Designing a minibinder against serine acetyltransferase

A glutamate stood out at this site on serine acetyltransferase, a negative charge right beside a nonpolar patch of loop residues. The binder was a helical miniprotein of 78 residues. All structures and outcomes here were computed predictions, plausible but unverified by experiment.

Target sequence: MEALMADARVTTAFRGERDRFGSRLDSIVQVLRLMLESDAFLALAAYRMKASLKARGIPVLPWLAHRLAMVSAQVSITDTAVVHPGVFIPNGQVVVFGLVEIQSGVTLSPWITVGPIGRSVIGPKIGSGARIGTGAKVMGEIEIGANARVGVNAVVLDDVPPNTTVVGMPARSAAD

Starting binder: GRHHFDDDEYEYMLETVKALFKFAQRVGYPENAKRALKEAFRDDEAKGEKAIDLFIKAWQSTGGDAEKAYEQFKEEFQ

Predicted starting complex, target first:
Amino acid sequence: MEALMADARVTTAFRGERDRFGSRLDSIVQVLRLMLESDAFLALAAYRMKASLKARGIPVLPWLAHRLAMVSAQVSITDTAVVHPGVFIPNGQVVVFGLVEIQSGVTLSPWITVGPIGRSVIGPKIGSGARIGTGAKVMGEIEIGANARVGVNAVVLDDVPPNTTVVGMPARSAAD
Amino acid sequence: GRHHFDDDEYEYMLETVKALFKFAQRVGYPENAKRALKEAFRDDEAKGEKAIDLFIKAWQSTGGDAEKAYEQFKEEFQ
Repeated sequence: MEALMADARVTTAFRGERDRFGSRLDSIVQVLRLMLESDAFLALAAYRMKASLKARGIPVLPWLAHRLAMVSAQVSITDTAVVHPGVFIPNGQVVVFGLVEIQSGVTLSPWITVGPIGRSVIGPKIGSGARIGTGAKVMGEIEIGANARVGVNAVVLDDVPPNTTVVGMPARSAAD
Repeated sequence: GRHHFDDDEYEYMLETVKALFKFAQRVGYPENAKRALKEAFRDDEAKGEKAIDLFIKAWQSTGGDAEKAYEQFKEEFQ
């Protein structure tokens, strides 16, 4: 629940609705509202449920929760991934596999893929506040710096410095 | 022999384990790295279970210091 309340705060902020919730009850109401209003938020909630059930060693239900995320908004996040509280999934269509870290405030736009390359199990670390653009592929044992911006359909195979925008295939700094 | 060319696979495994300890240190807990290690050994569940036991033991005994945990793992896995 705590992670979902952080997700709700980030979601409402990015939507331009609210920056803060007044109480714990207010936060819970916002979580429930977003689960009813947004297929993507419901999918994120399903992922959070899967992660919690796996941490408790509960069988079967994690599989069902994973299916709910897929059915709701085509969100597939494996149980090796670490998704910190407070992320924004505006539409869904997100694939994260392998050992990936996604920090708080990250935007995961539709049709993205984040994961390792080849036979590796080690995938990207996506720093706080980074915005991963629609259709982007962020692949390999690389780091996306804090508040970096990955352009639409960019193919990112190397580290991206903080506060830097990269575009293209292969992705390069937009300032260049 | 059938296992004479395992040196490259062994070194790849060690590099993977080293990266897994670094990940666990960064996030502050070993569970996601442990799951990745289990996935890496899915074709040999017995070796995977031994590797996981050594991984957790090294993590706990070194207080989550990735370099010390890796060195302990490497010594005990030999």

In the starting model, the binder's first helix laid Phe23 against that glutamate, target Glu101, and against target Val82, Leu99 and Val100. From the second helix, Asn32 hydrogen-bonded to the target backbone at Asp79, Thr80 and Ala81. Each round applied swaps to the baseline, meaning the best design so far, and was judged against it.

Round 1. Where Y12P, L20N and R35P were made, predicted affinity fell sharply, and the binder could not be placed reliably. Binder Tyr12 had hydrogen-bonded to the backbone of target Arg119 and Ser120, and Arg35 to that of target Asp79, while Leu20 had rested on target Ile122. Two helical prolines and a polar replacement for leucine were all plausible culprits.

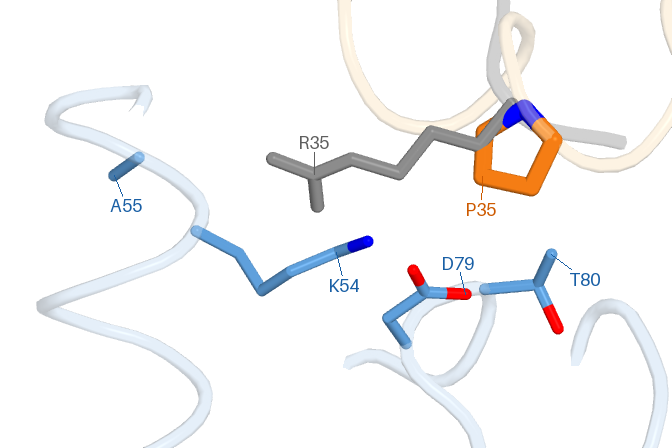
R35P overlaid on the earlier pose near target Asp79 and Thr80, with the old side chain gray, the new one orange and target residues blue. These views use one predicted model apiece and draw its polar contacts as dashes; some don't hold up in repeat predictions, and the text doesn't count them.

Round 2. Variant R26Y had far lower predicted affinity than the baseline, with no dependable docking position. On the binder's first helix, Arg26 had formed a salt bridge with target Glu101, despite lying against positively charged target Lys125. Tyrosine removed the charge and added a rigid ring, which may have fitted poorly between those residues.

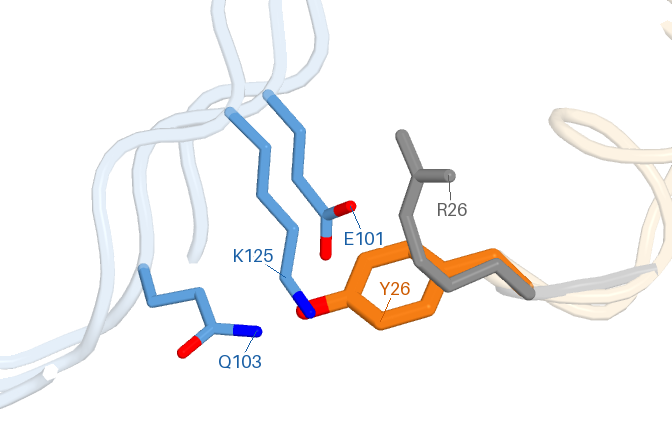
R26Y overlaid on the earlier pose, with target Glu101, Gln103 and Lys125.

Round 3. In silico, Y29K, R35K and G48L lowered affinity. Binder Lys35 still lay against target Asp79 but lacked arginine's backbone hydrogen bond, and loop position 29 lost its light touch on target Val82. Position 48, in the binder's third helix, made no lasting contact either way, so any effect there was presumably indirect.

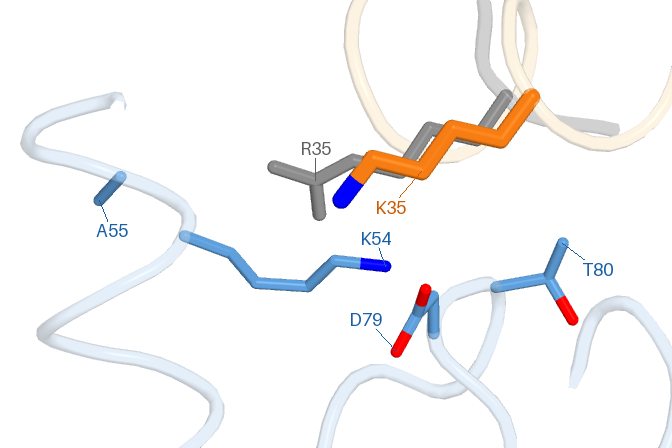
R35K with target Lys54, Ala55, Asp79 and Thr80.

Round 4. With L20I, A36P and E39D in place, modelled affinity dropped. Binder Ile20 shifted from target Ile122 to Leu99 and Val121, Pro36 added contact with target Thr80, and position 39 stopped grazing that threonine. Elsewhere, binder Asn32 lost two backbone hydrogen bonds and Phe23 lost contact with target Glu101. A proline within the second helix may have disturbed the fit.

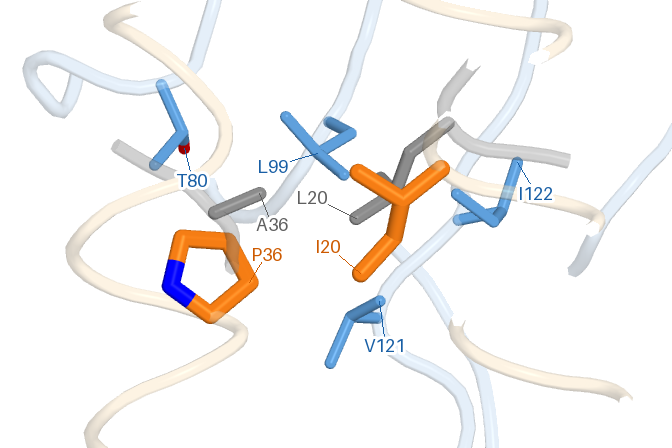
A36P and L20I with target Thr80, Leu99, Val121 and Ile122.

Round 5. The variant carrying Y29I, N32D and E39Y fell far below the baseline in computed affinity, and its placement became uncertain. Binder Tyr29 and Glu39 had only brushed the target, whereas Asn32 had bonded to its backbone. Aspartate's side chain cannot donate hydrogen bonds and would bring negative charge near target Asp79, making it a reasonable suspect, though it was not tested alone.

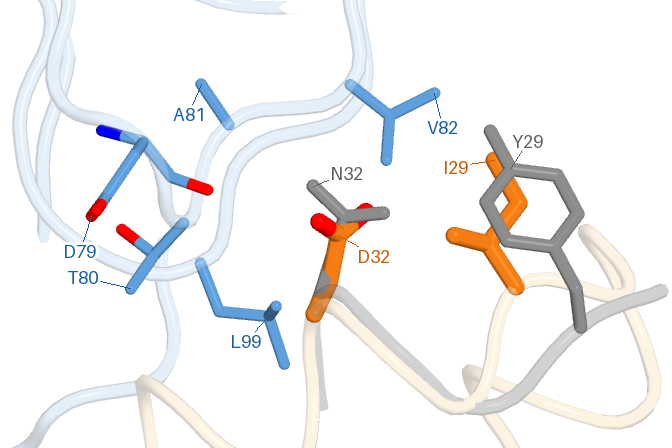
N32D and Y29I overlaid on the earlier pose, with target Asp79, Thr80, Ala81 and Val82.

Round 6. In the model, R26N, Y29R and R35L weakened binding. Binder Asn26 no longer reached target Glu101, and Leu35 touched target Asp79 without the hydrogen bond. Binder Arg29 skimmed target Val82 much as tyrosine had. The lost polar interactions probably outweighed a new contact between binder Ala40 and target Val121.

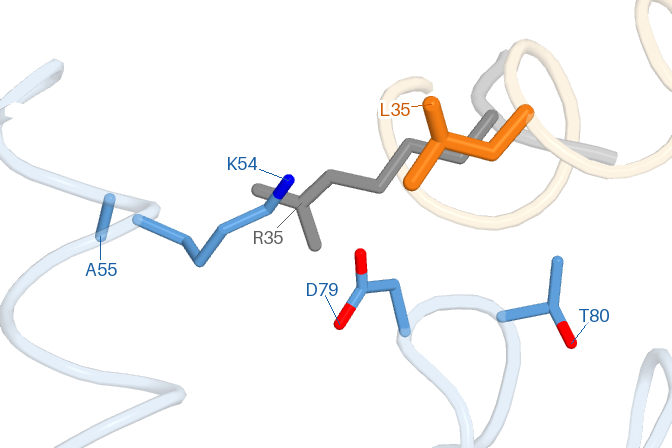
R35L with target Lys54, Ala55, Asp79 and Thr80.

Round 7. Where F23L was made alone, predicted affinity plunged and no trustworthy complex emerged. Binder Phe23 had spanned target Val82, Leu99, Val100 and Glu101. Leucine is also hydrophobic, so the result suggested that this patch needed the breadth and flat shape of the ring.

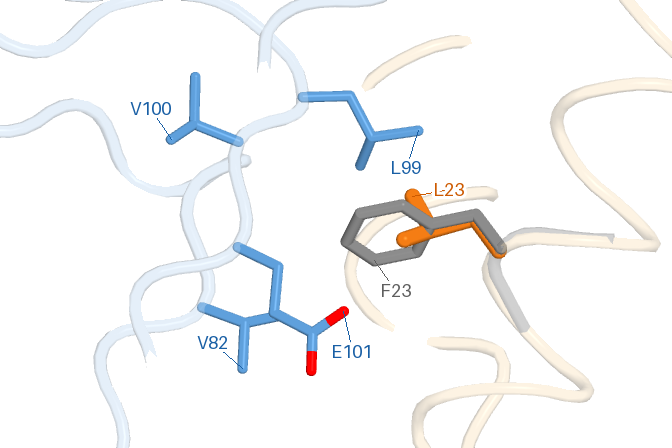
F23L overlaid on the earlier pose, with target Val82, Leu99, Val100 and Glu101.

Round 8. Variant A19K increased predicted affinity relative to the baseline. On the binder's first helix, Ala19 had touched only target Ile122. Lysine kept that contact and reached target Glu141 to form a salt bridge, its hydrocarbon stem and charged tip apparently suiting a nonpolar residue beside an acid. This design became the baseline.

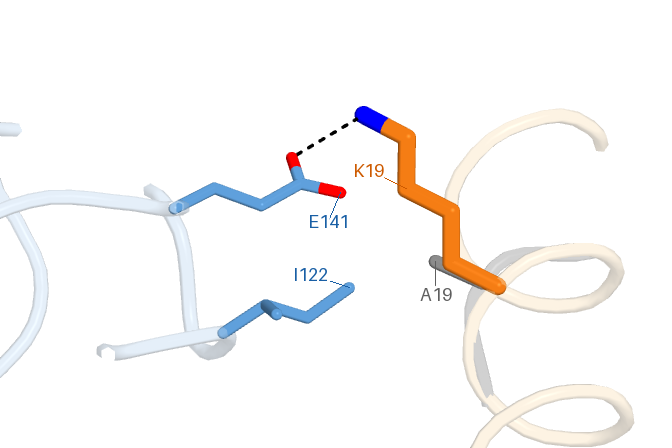
A19K with target Ile122 and Glu141.

Round 9. In silico, D8E and N32P raised affinity. Binder position 8 had no lasting target contact before or after. Binder Pro32 gave up asparagine's hydrogen bonds but stayed against target Val82, so the contacts did not explain the gain. Proline often suits the first turn of a helix and may have steadied the second helix here. Both swaps were carried forward.

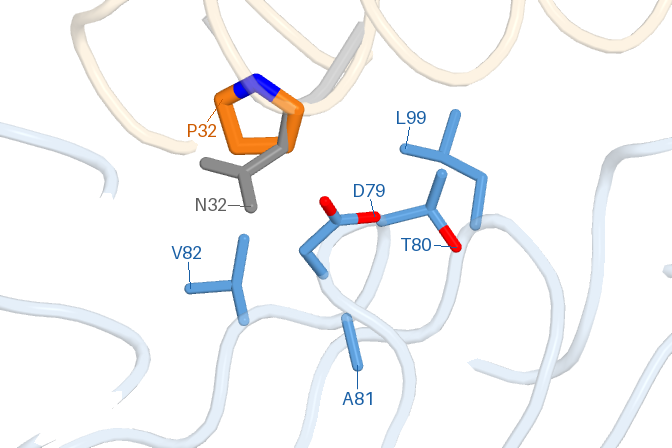
N32P with target Asp79, Thr80, Ala81 and Val82.

Round 10. Where L20I, R35A and A36G were made, predicted affinity climbed. Binder Leu20 had by now only grazed the target, whereas Ile20 settled onto target Leu99 and Val121. Binder Ala35 lost the hydrogen bond but sat against target Asp79 and Thr80, and Gly36 made lighter contact than alanine had. Binder Tyr29 also closed onto target Val82, and binder Glu31 onto target Ala55. Smaller side chains may have let the second helix seat better. All three swaps joined the baseline.

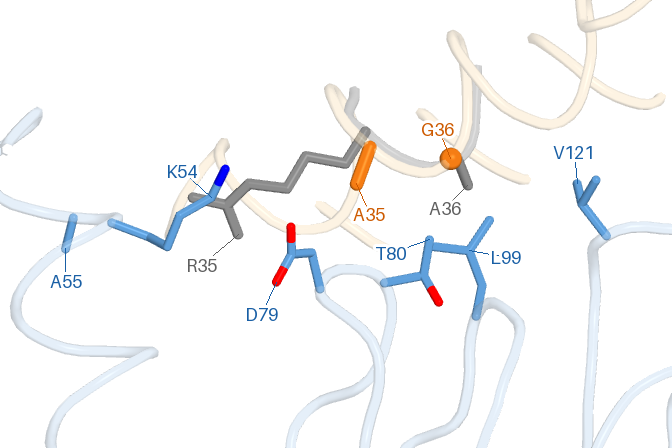
R35A and A36G with target Asp79, Thr80, Leu99 and Val121.

Round 11. The R26Q and A40D variant roughly matched the baseline in predicted affinity. Binder Gln26 traded the salt bridge with target Glu101 for a hydrogen bond to target Lys125, and Asp40 stayed against target Val121. Target Arg119 switched salt-bridge partners from binder Glu9 to Asp43. Gains and losses may have cancelled, suggesting that the bridge at position 26 was replaceable. Neither swap was kept.

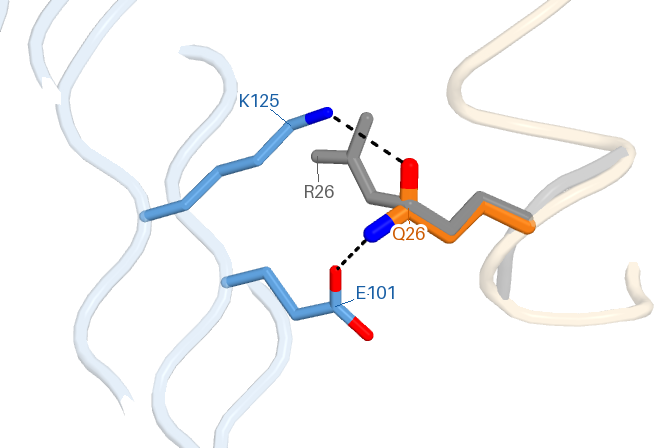
R26Q with target Glu101 and Lys125.

Round 12. In the model, E9W and F23T greatly reduced affinity. Of the phenylalanine's partners, binder Thr23 retained only target Leu99, and Trp9 lost the salt bridge to target Arg119. Binder Ile20 and Val27 shed contacts too. Threonine was probably too small to cover the patch, although either swap could have contributed.

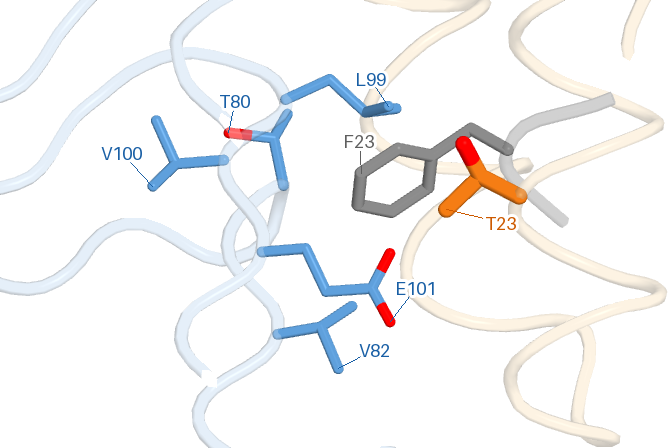
F23T with target Val82, Leu99, Val100 and Glu101.

Round 13. With F23M, R26Q and P32S introduced, computed affinity dropped steeply. Binder Met23 reached the same residues as phenylalanine, but Gln26 only skimmed target Glu101 and Lys125, and Ser32 lost target Val82. Binder Tyr29 picked up target Ala51 and Ala55 while the first helix let go of target Arg119, suggesting that the binder had shifted into a poorer position.

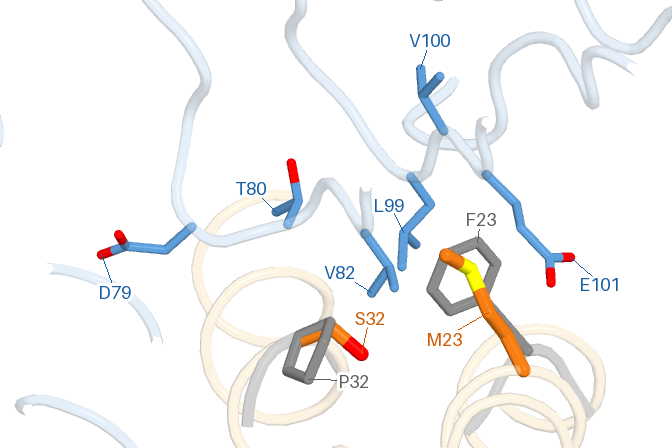
F23M and P32S with target Thr80, Val82, Leu99 and Glu101.

Round 14. The variant combining F23M and R26Y was predicted to bind far more weakly than the baseline, and no reliable arrangement was found. Both swaps replaced binder side chains that had met target Glu101. R26Y alone had been very damaging in round 2, so methionine's share could not be judged.

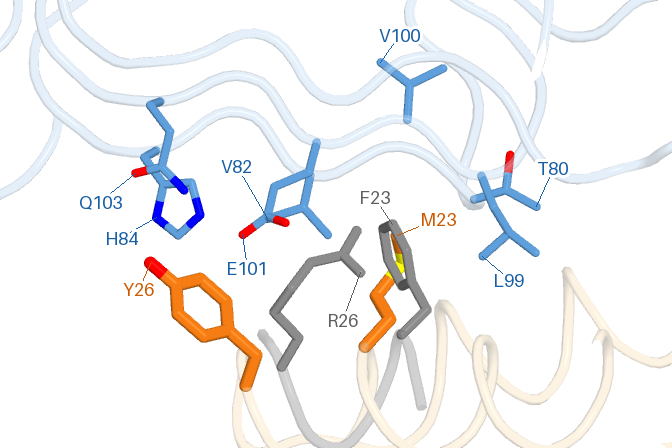
F23M and R26Y with target Val82, Leu99, Val100 and Glu101.

Round 15. In silico, T16S and R42N lowered affinity. Binder Thr16, on the first helix, had lightly touched target Val121, and binder Arg42, in a loop, had brushed target Arg119 and Val121. Neither replacement held a contact, and binder Ala40 also left that valine. These modest edge contacts may have mattered collectively.

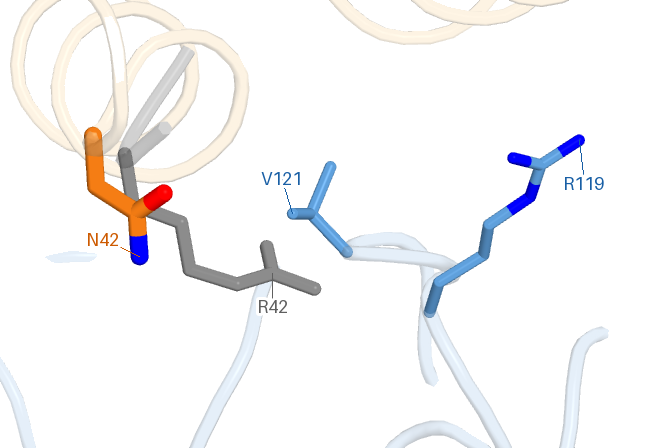
R42N with target Arg119 and Val121.

Round 16. Where E9A and P32V were made, predicted affinity declined. Binder Ala9 could not form the salt bridge to target Arg119, and Val32 kept target Thr80 but lost Val82. Nearby binder residues Tyr12, Tyr29 and Glu31 lost contacts as well, so the cost could have come from either region.

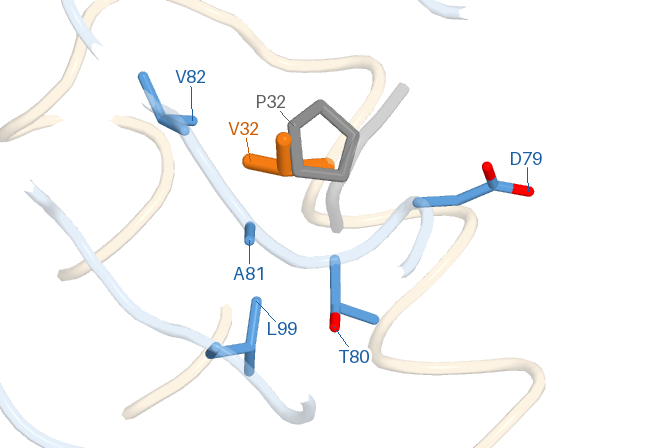
P32V with target Asp79, Thr80, Ala81 and Val82.

Round 17. The E9Q and K19R variant had lower modelled affinity than the baseline. Binder Arg19 reproduced lysine's contacts with target Ile122 and Glu141, salt bridge included. Neutral Gln9 lost the bridge to target Arg119, and binder Tyr12 came away from that arginine too. That pointed toward position 9, without isolating it.

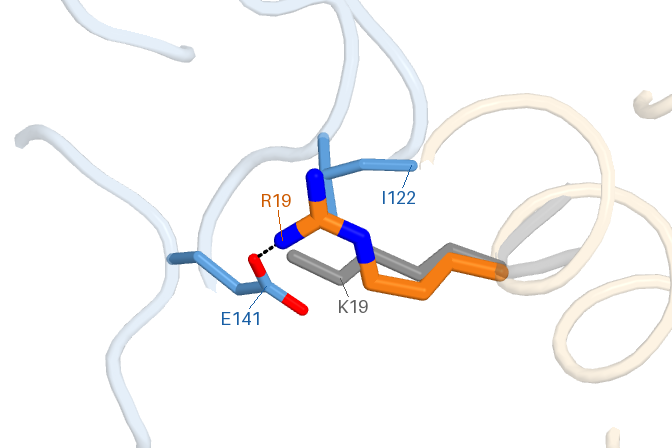
K19R with target Ile122 and Glu141.

The best design was the baseline from round 10, carrying D8E, A19K, L20I, N32P, R35A and A36G. It was predicted to bind far better than the start, with a confidently modelled interface.

Final binder: GRHHFDDEEYEYMLETVKKIFKFAQRVGYPEPAKAGLKEAFRDDEAKGEKAIDLFIKAWQSTGGDAEKAYEQFKEEFQ

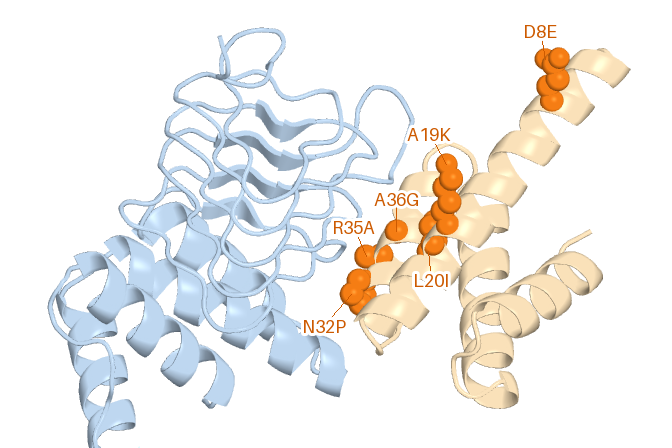
The final complex, with the target pale blue, the binder pale orange and side chains that differ from the start as orange spheres.

For this target, the predictions favored phenylalanine at binder position 23, spread over target Val82, Leu99, Val100 and Glu101, with a nonpolar neighbor such as Ile20 on target Leu99 and Val121. Around that center they favored complementary charges: binder Lys19 for target Glu141, binder Glu9 for target Arg119, and binder Arg26 for target Glu101, although glutamine at 26 was tolerated in one combination. Only the gain from Lys19 was traced to a single swap.

On the binder's second helix, the favored combination was compact, with proline at 32, alanine at 35 and glycine at 36 facing the target surface around Thr80. The predictions argued most directly against leucine at binder position 23 and tyrosine at 26. With less certainty, because those swaps came in groups, they also disfavored threonine or methionine at 23, aspartate, serine or valine at 32, prolines deeper within the helices, and loss of the acid at position 9.